Designing a minibinder against methylated-DNA--protein-cysteine methyltransferase

The target is a methylated-DNA--protein-cysteine methyltransferase from Desulfovibrionaceae, a type of enzyme that repairs DNA by moving an alkyl group from a damaged base onto one of its own cysteines. The site combines strand and loop residues near its N-terminus with neighbouring helical surfaces. All structures and binding effects here are computed, and none comes from an experimental measurement.

Target sequence: MKRETITAGPLALTLEWEDGEIGALELGWSKGLRTSAALSDTARSLKQALERYVRGEAVRWPELPLALGRVSPFTRQVLEVLTREVPQGATLTYGELAARCGRPKAARAVGRAMAANRWPLVLPCHRVLGANGALTGYSNPAGLDLKRFLLELEGAL

Starting binder, 89 residues: MREFEVELEDYTPEQRREFRKLRAAFRILSIMLRDEEAVRENFEDFLKAVKHFREAYEEAKKLGLPEEIAEEADELLERSRRVEERLRR

The predicted pose of the binder on its target:
């Protein structure tokens, strides 16, 4: 399993390669991490975009070979709708995303799809909020701190 | 800086845009400075953050940045300078 790490500002992304596809992105704080000494063209492009992102710029992420076959067809649909329709600076609720996917009563299923997202940041699950506007979808306080940080950086909070 | 209200009705669209950029850059640099070991490990990223912050600060000053915010920005630049000097040794 190949891993490449990139950093920009206080953020780090680690790409986990599986058979020519990105099986997962690990998003976190850059503490204890360094950009890998040799980067693939894909990781280099992603680092350039991440650098623009941390400066507060609106970013179009490079086309990435995400291993989307690793998630259910429904999860893939939800992530694709989310990515296409909810730009940087915007948020929506789980129920609103469900409606955009043609399933207005499936908010809980959308929540499970967000938890199944293997490529945070690039597939922007941080932009989905609970019905009461609560920051949910991360399993620990460190995760909520990161979600809040991303939303603040994007101007959505 | 996080209390910096950038959406005031009295601000022009240009002021709001540039003040939001400054607030974002301030947050990035402030977070990085809380962990000097991480800064040492990613020194190039730190230098880029300082440069970006300085540029945003200069643009905001041209547009009438509030004095108390300018004082916070100057203090952050001084902290950054001290860290930079320490880590270049």
């Amino acid at each position: 399993m190949k891993r490449e790490t990139i950093t920009a500002g206080p953020l780090a992304l680690t790409l986990e390669w599986e058979d020519g596809e990105i099986g997962a992105l690990e998003l976190g704080w850059s503490k204890g991490l360094r950009t890998s000494a040799a980067l693939s063209d894909t990781a280099r492009s992603l680092k350039q975009a991440l650098e623009r992102y941390v400066r507060g710029e609106a970013v179009r992420w490079p086309e990435l070979p995400l291993a989307l076959g690793r998630v259910s067809p429904f999860t893939r649909q939800v992530l694709e709708v989310l990515t296409r329709e909810v730009p940087q600076g915007a948020t929506l609720t789980y129920g609103e995303l469900a409606a955009r996917c043609g399933r207005p009563k499936a908010a809980r299923a959308v929540g499970r799809a967000m938890a199944a997202n293997r490529w945070p940041l690039v597939l922007p699950c941080h932009r989905v909020l609970g019905a009461n506007g609560a920051l949910t979808g991360y399993s620990n306080p460190a995760g909520l701190d990161l979600k809040r940080f991303l939303l603040e950086l994007e101007g959505a909070l | 800086m996080r209390e910096f209200e950038v959406e005031l009705e009295d601000y022009t669209p240009e002021q709001r845009r540039e003040f939001r950029k400054l607030r974002a850059a301030f947050r990035i640099l402030s977070i990085m400075l809380r962990d000097e070991e991480a800064v040492r490990e990613n020194f190039e990223d730190f230098l880029k953050a300082v440069k970006h912050f300085r540029e945003a600060y200069e643009e905001a000053k041209k547009l009438g940045l509030p004095e108390e915010i300018a004082e916070e920005a100057d203090e952050l630049l001084e902290r950054s300078r001290r860290v930079e000097e320490r880590l270049r040794r």

At the start, binder helix 2 sets I28, I31 and M32 against a largely nonpolar patch formed by target G9, P10, V54 and F149. Binder D35, E41 and N42 follow the target loop from K31 to R34, with N42 also reaching target T7, while helix 4 faces target K47, E51 and R55. Each round mutates the baseline, the best binder so far, and is compared with it.

Round 1 tests I31->N in helix 2, where the isoleucine rests against target P10 and F149. The mutant is predicted to be a far poorer binder than the baseline. It has no reliable pose, so the contacts of N31 are unknown. A polar amide probably serves badly between proline and phenylalanine rings, which offer it no side-chain hydrogen bonds. I31 stays.

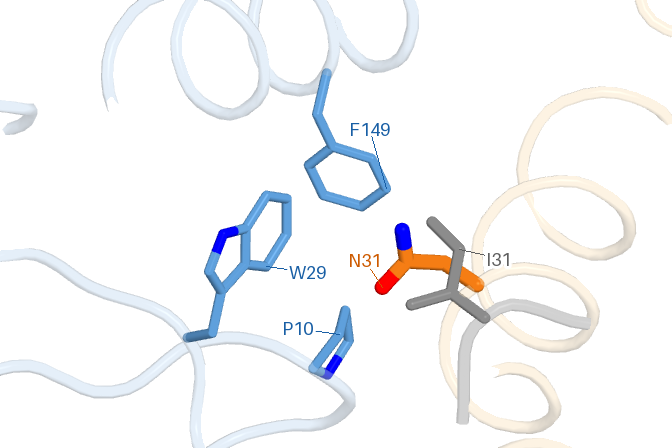
I31->N near target P10, W29 and F149, with the old side chain gray, the new one orange and target residues blue. Dashes in these pictures mark polar contacts in a single prediction; some don't hold up in repeat predictions, and the text doesn't count them.

Round 2 combines E41->P/K48->Y. E41, in helix 3, hydrogen bonds to the backbone of target G32 and lies against target R34, while K48, in helix 4, forms a salt bridge with target E51. Under this variant, interaction with the target is expected to be strongly disfavoured. No dependable pose emerges. Proline may distort the helix and tyrosine cannot supply the positive charge, but the two effects cannot be separated. Neither mutation is kept.

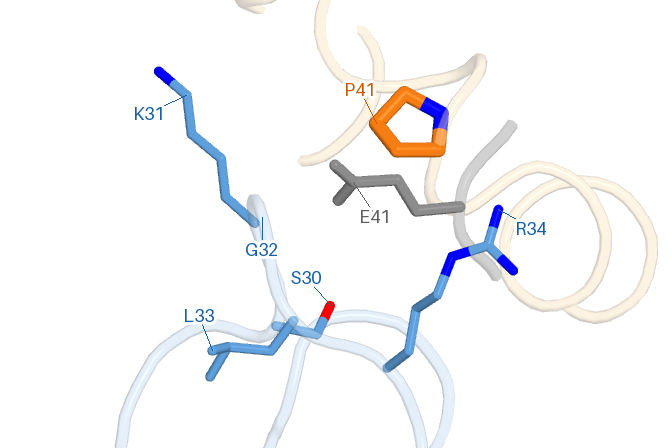
E41->P beside target S30, K31, G32, L33 and R34.

Round 3 pairs M32->F/D45->A. M32, in helix 2, covers target G9 and P10. D45, in helix 4, hydrogen bonds to target T7 and pairs with target K47, though it also sits near the like charge of target E51. The computed outcome is a large loss of binding, with the binder's placement uncertain. A rigid ring may fit poorly at 32, and alanine removes the polar bonds at 45, so either could be responsible. Both are dropped.

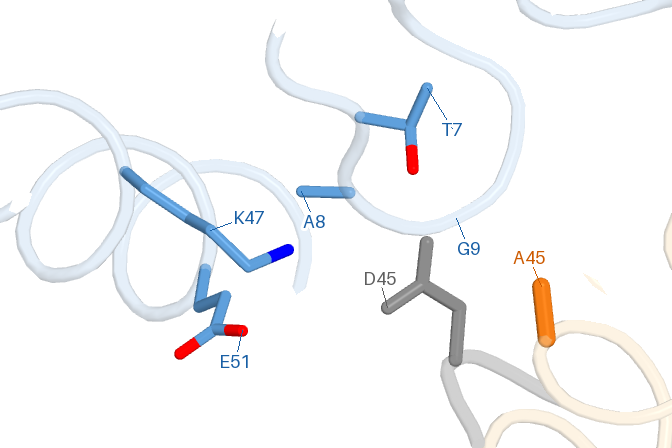
D45->A near target T7, A8, G9, K47 and E51.

Round 4 makes D45->A alone, replacing the aspartate that links target T7 and K47 close to target E51. The model rates this a far poorer binder, again without a trustworthy pose. The hydrogen bond and salt bridge seem to be worth more than any relief from repulsion by E51. This mutation could account for round 3 by itself, which leaves the effect of M32->F unknown. D45 remains.

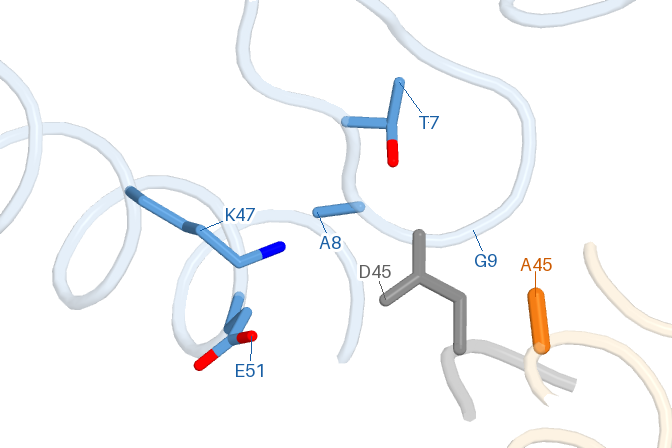
D45->A with target T7, A8, G9, K47 and E51.

Round 5 tries K48->R, at the helix 4 lysine paired with target E51. Interaction with the target is predicted to be disfavoured. The pose is too uncertain to show where the arginine goes. Since the charge is preserved, the site may depend on lysine's particular reach and compact tip, which a broad guanidinium group does not reproduce. The baseline keeps K48.

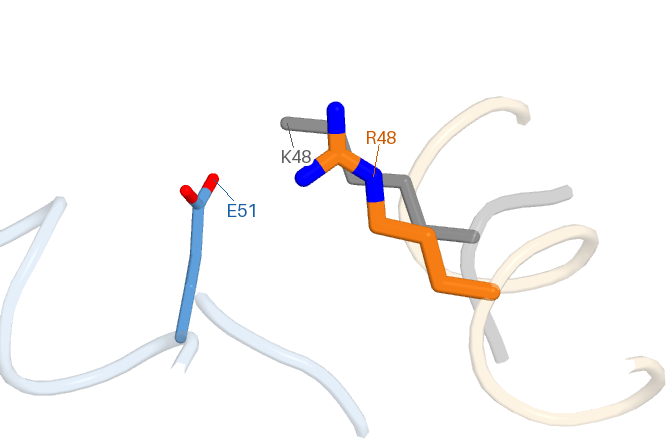
K48->R and target E51.

Round 6 introduces E41->M, where the glutamate bonds to the backbone of target G32 and touches target R34. The predicted outcome is a gain in binding. M41 lies along target G32, L33 and R34 and makes a backbone hydrogen bond to R34, while the salt bridge from binder D35 to target K31 disappears. A flexible nonpolar chain probably covers this loop better, and avoids the cost of stripping water from a carboxylate. E41->M enters the baseline.

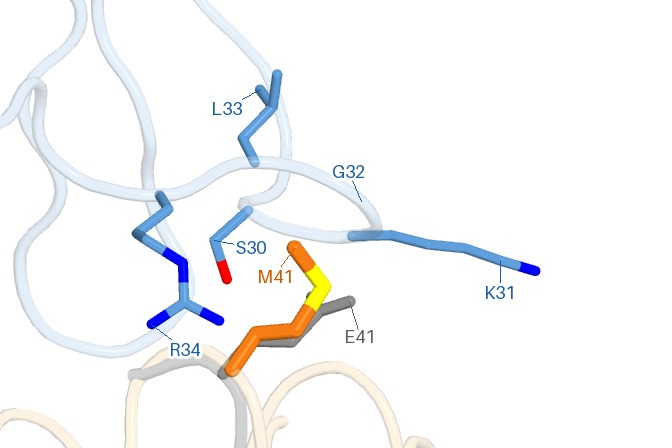
E41->M along target S30, K31, G32, L33 and R34.

Round 7 examines D35->N, in a binder loop where the aspartate now only grazes target K31. The computation makes this a poorer binder than the baseline. N35 does rest against K31, but it is neutral. An acid near that lysine may provide useful attraction even without a steady salt bridge. D35 is retained.

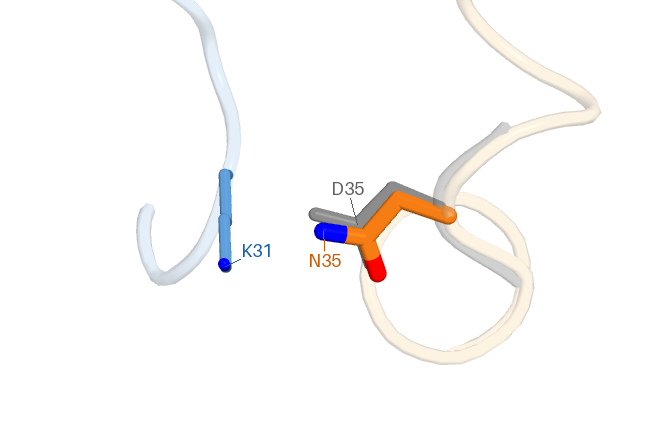
D35->N beside target K31.

Round 8 changes two helix 2 residues, I28->M/M32->F. I28 contacts target P10, V54 and F149, and M32 contacts target G9 and P10. In the prediction, interaction with the target is heavily disfavoured, and no credible pose is found. Both replacements are nonpolar, so shape is a plausible cause: a longer chain at 28 or a ring at 32 could crowd the patch. The round cannot say which, and neither is carried forward.

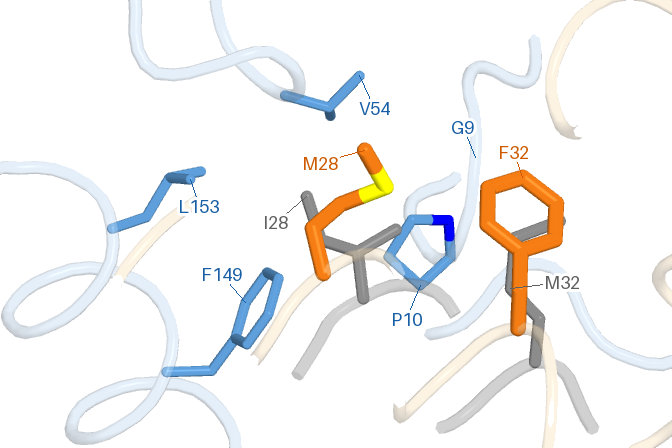
I28->M/M32->F facing target G9, P10, V54, F149 and L153.

Round 9 tests M32->Q, at the methionine covering target G9 and P10. The modelled result is a large loss of binding. Q32 still touches both residues, and binder D35 even regains its salt bridge with target K31, so the contacts alone do not explain the drop. The likely difference is chemical, since glutamine has a similar length but puts a polar amide on a nonpolar surface. M32 stays.

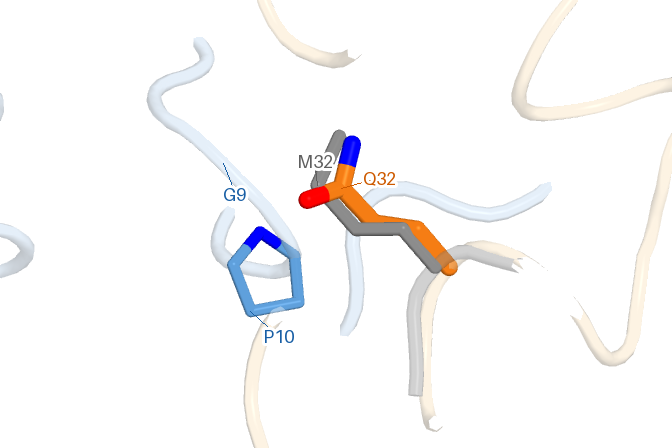
M32->Q over target G9 and P10.

Round 10 makes M41->A, at the side chain running along target G32, L33 and R34. This is predicted to bind less well than the baseline. A41 touches only R34 and lacks the backbone hydrogen bond, although binder N42 gains a contact with R34. Together with round 6, this suggests that methionine helps by covering the loop, beyond simply removing a charge. M41 is kept.

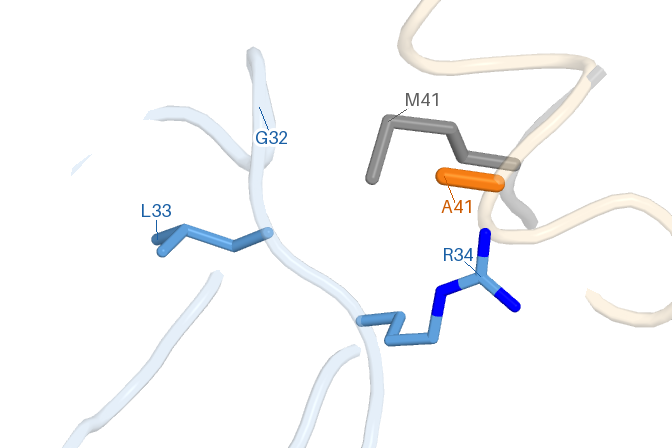
M41->A beside target G32, L33 and R34.

Round 11 tries I28->V, where the helix 2 isoleucine meets target P10, V54 and F149. Under this variant, interaction with the target is computed to be strongly favoured. V28 retains only the F149 contact, and binder N42 picks up target R34. The contacts do not readily explain so large a gain. One possibility is that isoleucine slightly overfills the space, and removing one carbon lets the surrounding interface settle. I28->V joins the baseline.

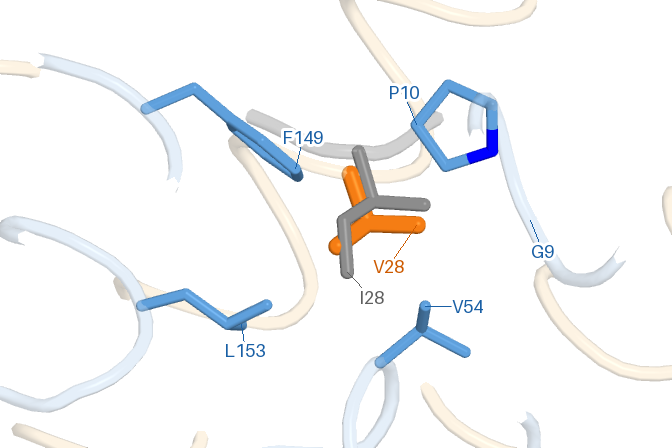
I28->V facing target G9, P10, V54, F149 and L153.

Round 12 introduces E7->G in helix 1, at a glutamate with no lasting contact with the target. The predicted outcome is no real change in binding. G7 makes no steady contact either. Glycine often destabilises helices, but any such cost does not show here, perhaps because the position is away from the interface. The baseline keeps E7.

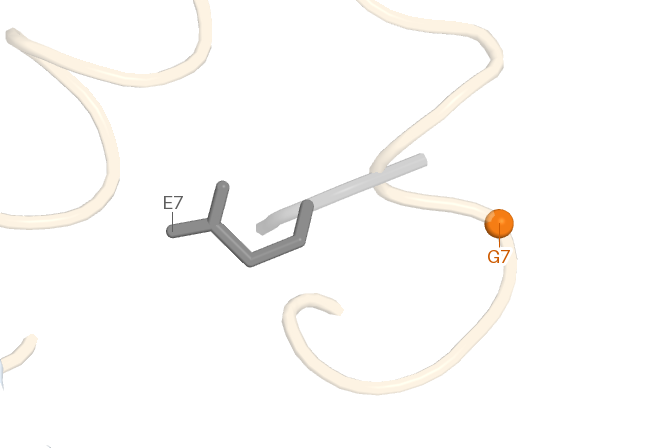
E7->G, with the old binder overlaid on the new pose and no target residue near enough to draw.

Round 13 returns to helix 2 with I31->W. In this baseline the isoleucine touches target P10, W29 and F149. The mutant is expected to be on par with the baseline. W31 keeps those partners and adds target D145, while binder R27 shifts its packing from target F149 to target E152. Set beside round 1, this suggests that the position needs nonpolar character and has room for bulk, without profiting from it. I31 remains.

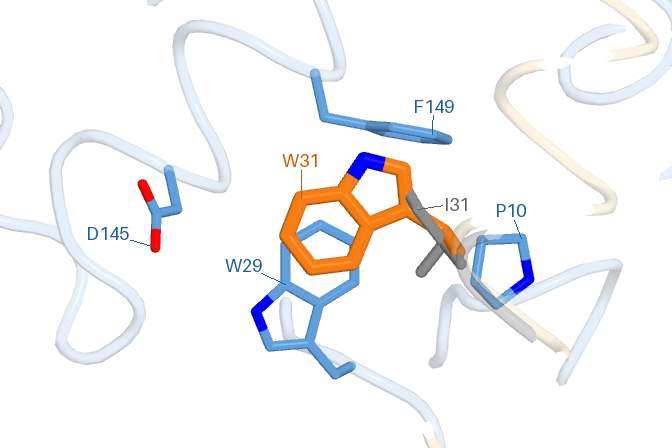
I31->W among target P10, W29, D145 and F149.

Round 14 combines D10->E/A24->V. D10 sits in a binder loop with no persistent target contact, and A24, in helix 2, just brushes target L153. The model predicts that interaction with the target is favoured. E10 still makes no steady contact, whereas V24 lightly touches target V54, R55, G56, E152 and L153. Binder H52 loses its hydrogen bond to the backbone of target R55. Valine may fill a shallow gap at the edge of the patch, but neither mutation is tested alone, so the gain belongs to the pair. Both enter the baseline.

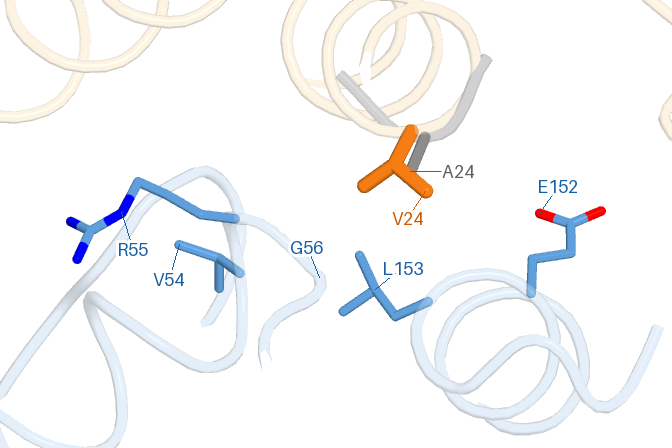
A24->V near target V54, R55, G56, E152 and L153.

Round 15 tests K51->R, at a helix 4 lysine that does not consistently reach the target. The computed effect is no real change in binding. R51 has no regular partner either, which probably explains why a swap that hurt the prediction at position 48 is tolerated here. It is not adopted.

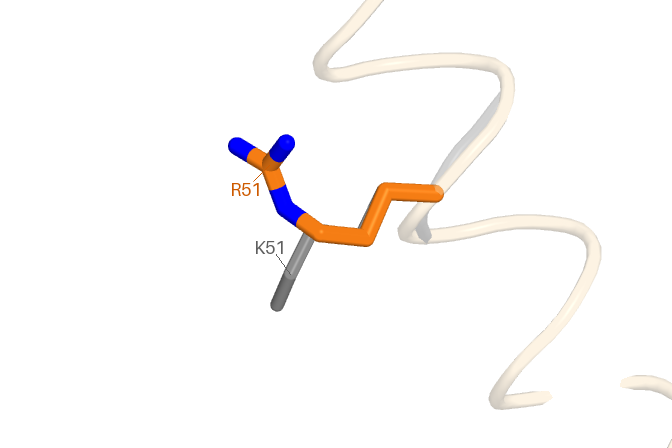
K51->R, with no target residue close enough to show.

Round 16 pairs E9->P/K51->R, in a binder loop and helix 4, where neither original residue has a stable target contact. The result is a binder predicted to be about level with the baseline. Neither new side chain engages the target. As K51->R alone was neutral, the loop appears to accept proline too. Neither is kept.

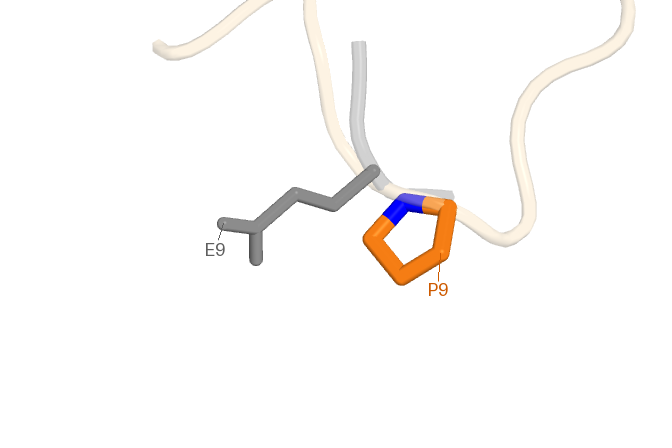
E9->P, with no target residue within drawing range.

Round 17 makes V39->I in helix 3, at a valine without a sustained target contact. Interaction with the target is expected to be essentially unaffected. I39 also stays out of the interface, so its extra carbon presumably has little to contribute to binding. V39 stays.

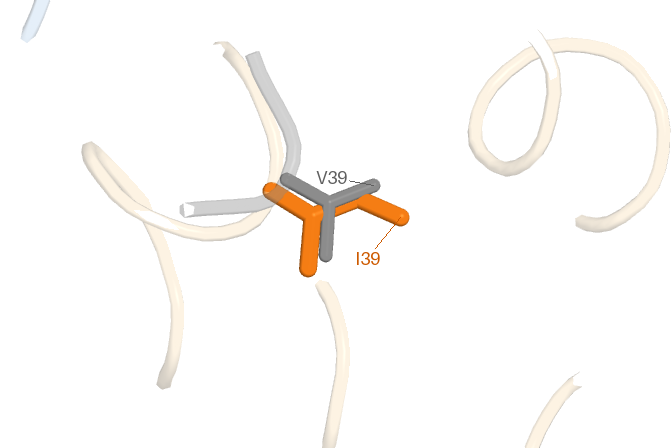
V39->I, with no target residue near enough to include.

Round 18 tries E3->N in helix 1, where the glutamate has no regular target partner. The modelled outcome is no appreciable change in binding. N3 finds no partner either, suggesting that this charge matters little to recognition. The baseline keeps E3.

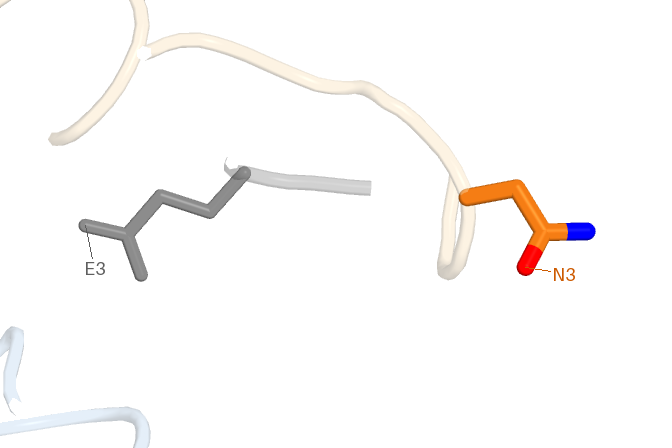
E3->N, with the old binder superposed on the new pose and no target residue close enough to draw.

The best design overall is the baseline from round 14, carrying D10->E/A24->V/I28->V/E41->M. It is predicted to bind far better than the starting binder, and its interface is modelled with confidence.

Final binder: MREFEVELEEYTPEQRREFRKLRVAFRVLSIMLRDEEAVRMNFEDFLKAVKHFREAYEEAKKLGLPEEIAEEADELLERSRRVEERLRR

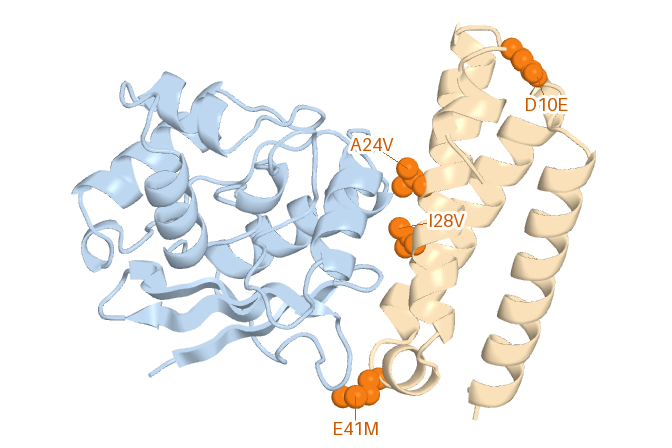
The whole final complex, with the target pale blue, the binder pale orange and side chains that differ from the start as orange spheres.

For this target, the predictions favor a well-fitted nonpolar face on binder helix 2. Position 28 does best with a small valine against target F149. Position 31 needs a hydrophobic side chain for target P10, W29 and F149, with isoleucine and tryptophan about equal, and position 32 suits methionine over target G9 and P10. Valine at 24 is favored at the rim, though only as tested with E10. In helix 3, methionine at 41 covers target G32 to R34 and outperforms both glutamate and alanine.

Around these, the predictions favor specific polar partners: binder D45 for target T7 and K47, binder K48 for target E51, and binder D35 for target K31, a salt bridge present in the final model. Binder N42 hydrogen bonds to target T7 and the L33 backbone, binder R27 pairs with target E152, and binder H52 rests against target R55, though none of these three was mutated.

The predictions argue against polar amides at binder positions 31 and 32, removing the acid at 35 or 45, shortening 41 to alanine, and swapping lysine for arginine at 48. The mutations tried at 3, 7, 9, 39 and 51, all outside the interface, offer no predicted benefit.